Interviewer: Which surface does this 89-residue minibinder cover on the PASTA domain of StkP, the serine/threonine-protein kinase from Streptococcus pneumoniae?

The target is: KVTSVAMPSYIGSSLEFTKNNLIQIVGIKEANIEVVEVTTAPAGSVEGMVVEQSPRAGEKVDLNKTRVKISIYK

The starting binder is: MINFTVTKRKYGYFLVYENDEFLIMAELIRRGDGKYRLNISIKLANGEFYDLTDPDELYDIEESDAKAEAVKLANEKAEKGLKAIDAAQ

Structure prediction before any mutation:
């Protein structure tokens, strides 16, 4: 059973896709997902787009322990 | 041909398909520059997943065509991805 995976890239995805992907595809527990709103973002960003994530893409994720932080452009 | 459940969102479309073998989740999203990007992942029944998104692949799509293009692109990527996964088994 897989308990450690590489973090996908969600930069440029909607919040809904990101949360659903983290929970249903990757298997991160919803309680371990924190969403924060930011007011600055790269040019071309749209409302509700992910502009930063922790862990970063490619970093190791423990499906049971890792806390994920998703920053959404407001 | 994969019969996605397609839901309209403010800046694009959300697409989901699930059966006994895999779950496919995709999103065609319109960027601030007006181009579209497809986000797509597949999860297999054994729990393995594959991120098929190419963040540099952008599409010039008319908004009135976006739903049909979302279905077309998600199908192309999912079929190619499933084929590649099957070949690696």
């Amino acid at each position: 059973k897989v308990t450690s995976v590489a973090m996908p890239s969600y930069i440029g995805s909607s919040l809904e896709f990101t949360k659903n992907n983290l929970i249903q595809i990757v298997g991160i527990k919803e309680a371990n997902i924190e969403v924060v709103e930011v007011t600055t973002a790269p040019a071309g960003s749209v409302e509700g787009m992910v502009v930063e994530q922790s862990p970063r893409a490619g970093e190791k994720v423990d499906l049971n322990k890792t806390r994920v932080k998703i920053s959404i452009y407001k | 041909m994969i019969n996605f459940t397609v839901t309209k969102r403010k800046y694009g479309y959300f697409l989901v398909y699930e059966n006994d073998e895999f779950l496919i989740m995709a999103e065609l999203i319109r960027r601030g520059d007006g181009k579209y990007r497809l986000n797509i992942s597949i999860k297999l029944a054994n729990g393995e997943f594959y991120d098929l998104t190419d963040p540099d692949e952008l599409y010039d799509i008319e908004e009135s065509d976006a739903k049909a293009e979302a279905v077309k692109l998600a199908n192309e990527k999912a079929e190619k991805g499933l084929k590649a996964i099957d070949a690696a088994q």

Designer: The binder lays its strands across the target's helical face, including F17, N20, N21, Q24 and I25, and reaches the neighbouring loops. All structures and binding effects here are computed predictions, not experimental measurements.

Interviewer: Each step is compared with the reference, the best design so far. What does M25L do in the binder's third strand?

Designer: Predicted binding is improved, and this becomes the reference. Methionine touches target F17, N20, N21, Q24 and I25, while leucine keeps only N20 and I25. The less flexible leucine may be easier to settle against the helix.

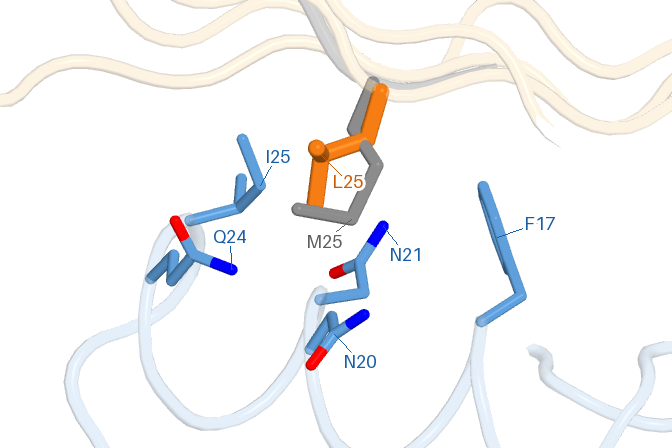
M25L near target F17, N20, N21, Q24 and I25, with the old side chain gray, the new one orange and target residues blue. Dashes in these pictures mark polar contacts in a single prediction; a bond that most other predictions lack is treated as absent in the text.

Interviewer: And G32Q, in a binder loop?

Designer: It reduces predicted binding, so glycine stays. Glutamine keeps the backbone hydrogen bond with target G44 and adds packing there. The loop may prefer glycine's flexibility or small size.

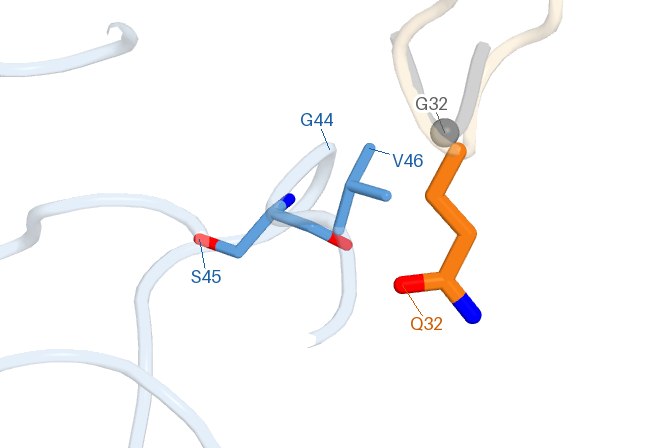
G32Q beside target G44, S45 and V46.

Interviewer: What about N39Y, in the fourth strand?

Designer: Predicted binding is improved, and the replacement is carried forward. Asparagine hydrogen-bonds to target S13 and touches S13 and F17. Tyrosine extends over target Y10, I11 and G12 as well, and bonds to the backbone of I11 and S13. A broad ring with a polar tip seems to suit this loop.

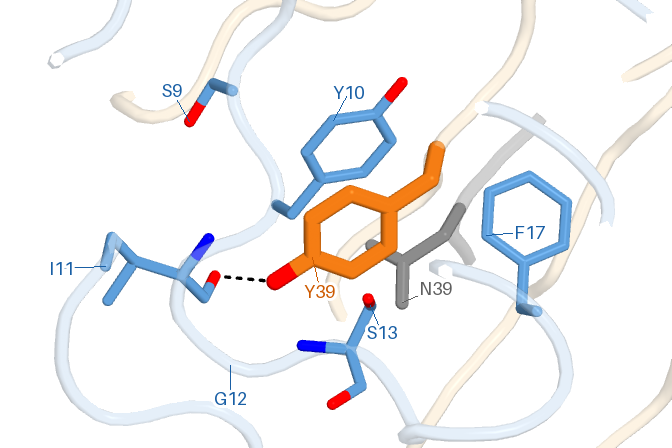
N39Y with target residues S9 through S13 and F17.

Interviewer: How does K43L fare on that strand?

Designer: It leaves predicted binding unchanged, and lysine stays. Leucine still rests on target I25 but gives up lysine's hydrogen bonds to the backbone of Q24 and I25. Those bonds appear dispensable when leucine supplies the packing.

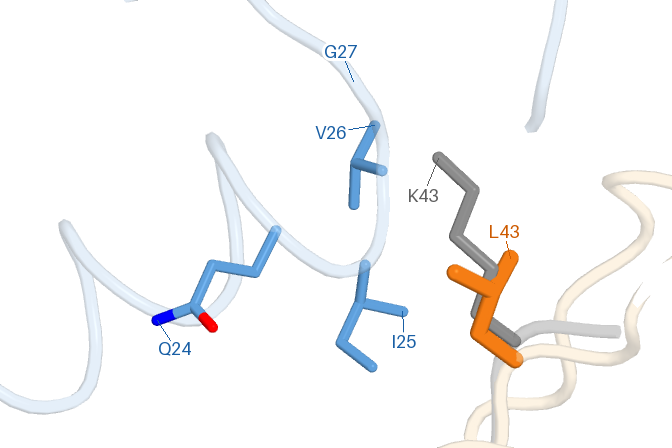
K43L near target Q24, I25, V26 and G27.

Interviewer: And S41A, also in the fourth strand?

Designer: Predicted binding is slightly improved, so alanine joins the reference. A hydrogen bond to target N21 gives way to contact with target I25. A methyl group may be a better neighbour than a hydroxyl for that hydrophobic side chain.

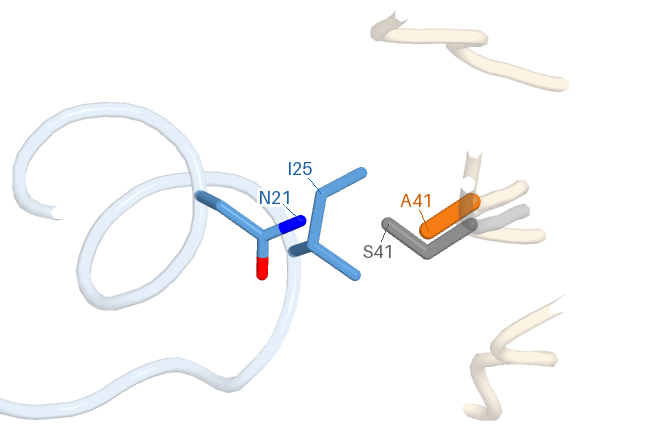
S41A beside target N21 and I25.

Interviewer: What happens with L23Y, in the third strand?

Designer: Predicted binding is reduced, and leucine remains. Both residues lie against target Q24 and I25, and tyrosine adds a hydrogen bond to Q24. Elsewhere, binder E27 loses its bond to target S13 and binder I29 leaves target S14, so the ring may shift how the sheet sits.

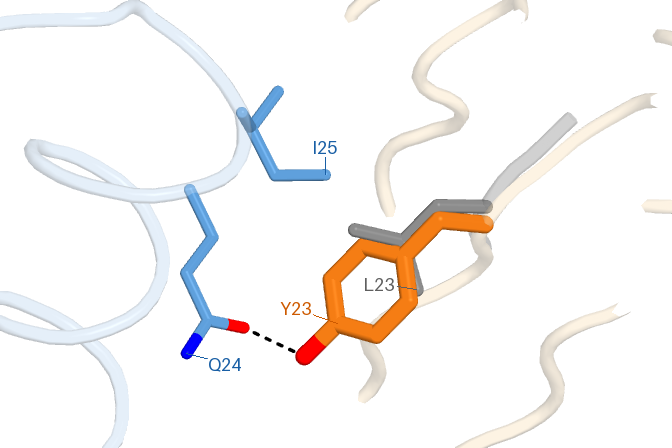
L23Y with target Q24 and I25.

Interviewer: What does G32S do in the loop?

Designer: Predicted binding is unchanged, so the reference keeps glycine. In this reference glycine only grazes target G44 and V46, whereas serine touches G44 and bonds to its backbone. Contacts lost elsewhere may offset that gain.

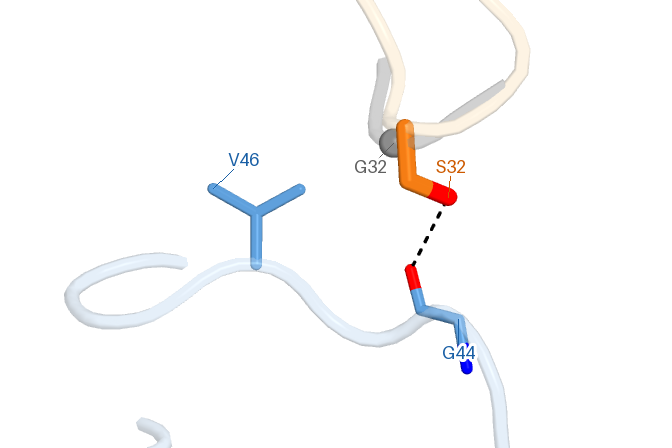
G32S near target G44 and V46.

Interviewer: And F14Y, in the second strand?

Designer: This also leaves predicted binding about the same and is not kept. Phenylalanine contacts target E16 and F17. Tyrosine retains F17 and exchanges the E16 contact for a hydrogen bond to target N20, apparently an even trade.

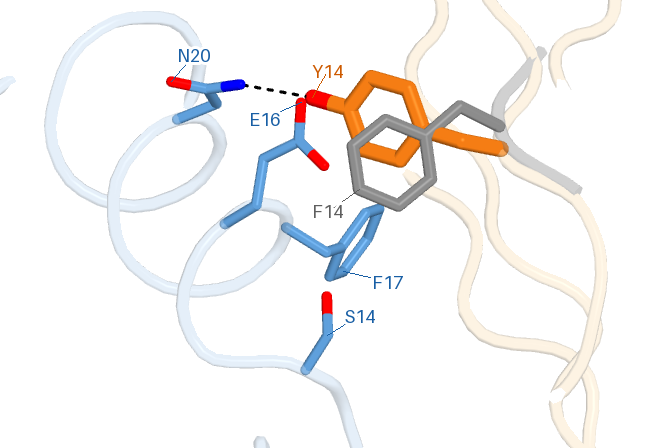
F14Y with target S14, E16, F17 and N20.

Interviewer: What comes of K43V, in the fourth strand?

Designer: Predicted binding is greatly reduced, and lysine stays. Lysine lies on target I25 and bonds to its backbone, but with valine the binder cannot be placed reliably. Valine may be too short, though there are no dependable contacts to confirm that.

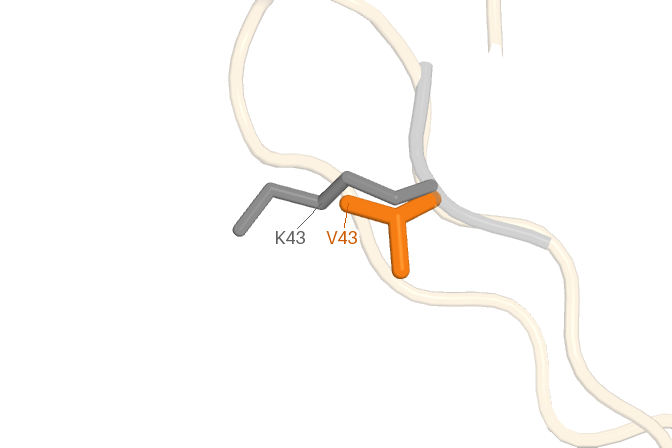
K43V, with the earlier binder superimposed on the new pose.

Interviewer: How about L23V, in the third strand?

Designer: It reduces predicted binding and is dropped. Leucine reaches target Q24 and I25, while valine only brushes I25. Taken with the tyrosine result, this suggests the position needs reach without excess bulk.

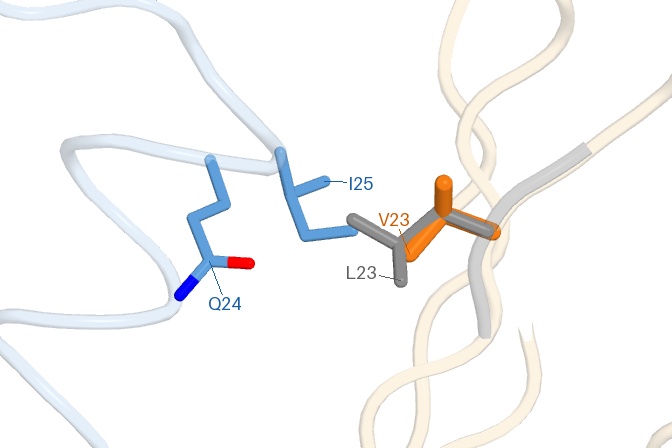
L23V beside target Q24 and I25.

Interviewer: And L25Y, further along that strand?

Designer: Predicted binding is sharply reduced, so leucine is retained. Both side chains touch target F17, N20, Q24 and I25, so those contacts do not explain the drop. Binder E27 loses its bond to target S13, and binder Y39 its bond to target I11, hinting that the ring displaces its neighbours.

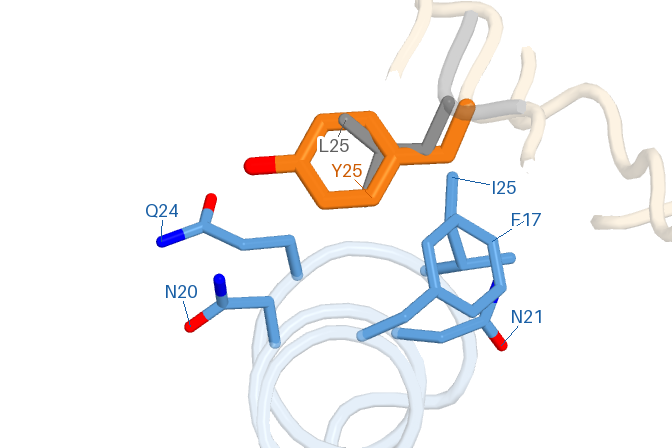
L25Y among target F17, N20, N21, Q24 and I25.

Interviewer: What does Y39N do, restoring the starting residue?

Designer: Predicted binding is reduced, and tyrosine stays. Asparagine holds target S13 and F17 but loses the packing on Y10 and G12 and the bond to the I11 backbone. This supports the idea that covering that target loop matters.

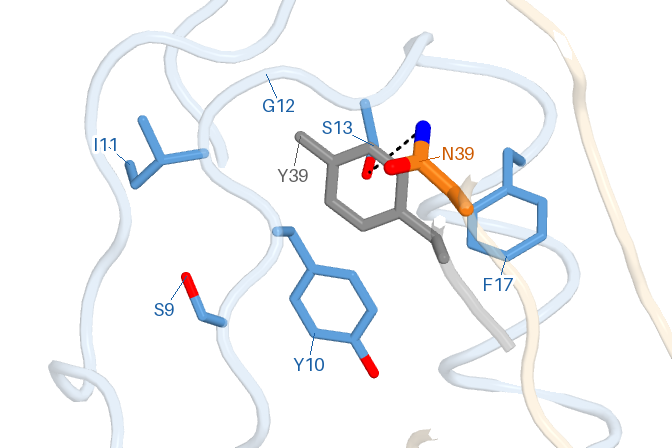
Y39N with target residues S9 through S13 and F17.

Interviewer: And F49I, in the fifth strand?

Designer: Predicted binding is essentially unchanged, and phenylalanine remains. Isoleucine keeps the contacts with target V5, I25 and V26, losing that with P8. This hydrophobic patch does not seem to require an aromatic ring.

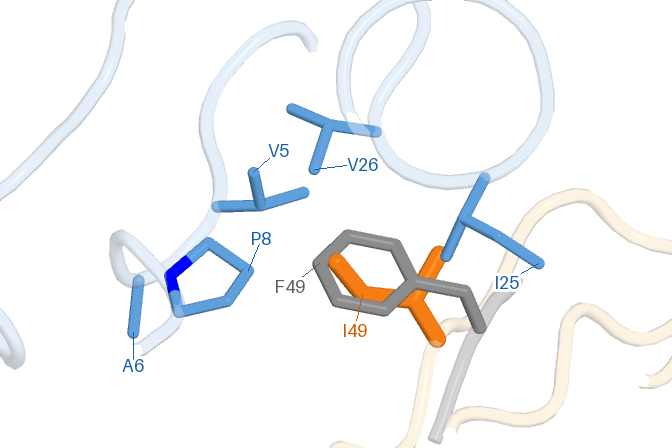
F49I near target V5, A6, P8, I25 and V26.

Interviewer: What is the effect of R9H, in the first strand?

Designer: That step reduces predicted binding, so arginine stays. Arginine forms a salt bridge with target E16, whereas histidine makes no consistent contact. Being shorter and mostly uncharged, it probably cannot sustain the pairing.

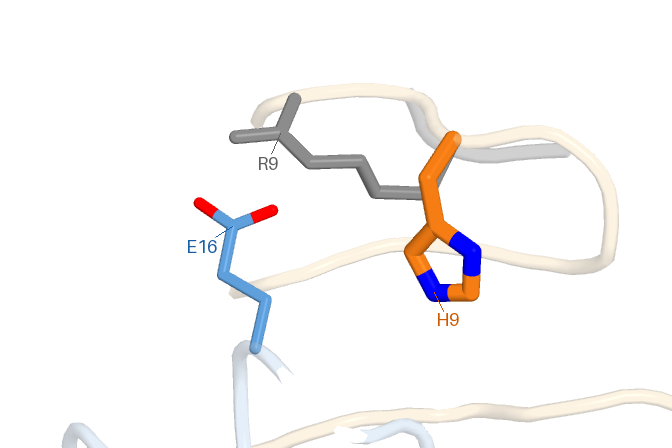
R9H with target E16.

Interviewer: What about A41W, in the fourth strand?

Designer: Predicted binding is greatly reduced, and alanine is kept. Alanine touches only target I25, while tryptophan adds P8, F17 and N21. Yet binder R37 loses its bond to target I11, and binder E27 its bond to target S13. The added contact may reflect crowding in a tight space.

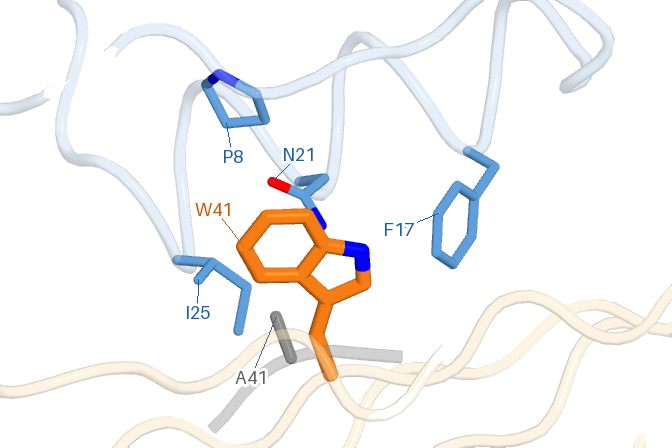
A41W among target P8, F17, N21 and I25.

Interviewer: And K43S, on the same strand?

Designer: It strongly reduces predicted binding, leaving the reference as it is. Serine still touches target I25 but lacks lysine's bond to its backbone. Since leucine is tolerated without that bond, while valine and serine are not, side-chain length is the likelier requirement.

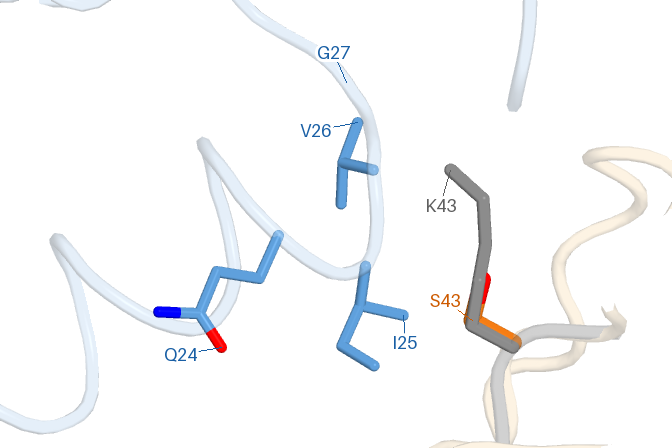
K43S near target Q24, I25, V26 and G27.

Interviewer: Which design comes out best overall?

Designer: The one carrying M25L/N39Y/S41A, whose predicted binding is greatly improved over the start and whose interface is modelled with confidence.

Its sequence is: MINFTVTKRKYGYFLVYENDEFLILAELIRRGDGKYRLYIAIKLANGEFYDLTDPDELYDIEESDAKAEAVKLANEKAEKGLKAIDAAQ

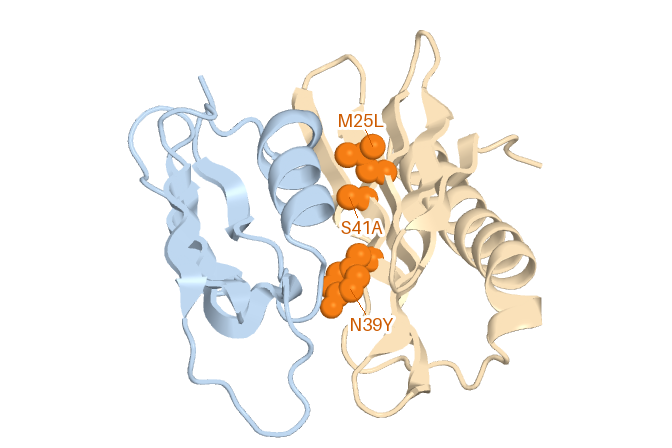
The whole final complex, with the target pale blue, the binder pale orange and the M25L/N39Y/S41A side chains as orange spheres.

Interviewer: What does this target want from a binder?

Designer: The predictions favor a compact hydrophobic surface against the target helix around F17 and I25, with leucines at binder positions 23 and 25 and alanine at 41. Around that, binder position 14 accepts phenylalanine or tyrosine, 49 phenylalanine or isoleucine, and 43 a longer side chain such as lysine or leucine.

They also favor tyrosine at binder position 39 to cover the target loop from Y10 to S13, and arginine at 9 to pair with target E16. Binder E27 and R37 add hydrogen bonds along that loop, though no replacement tests them.

On the binder, the predictions argue against large rings at 23, 25 and 41, valine at 23, valine or serine at 43, glutamine at 32 and histidine at 9. A side chain that fits the space appears to matter more than one that simply touches more of the target.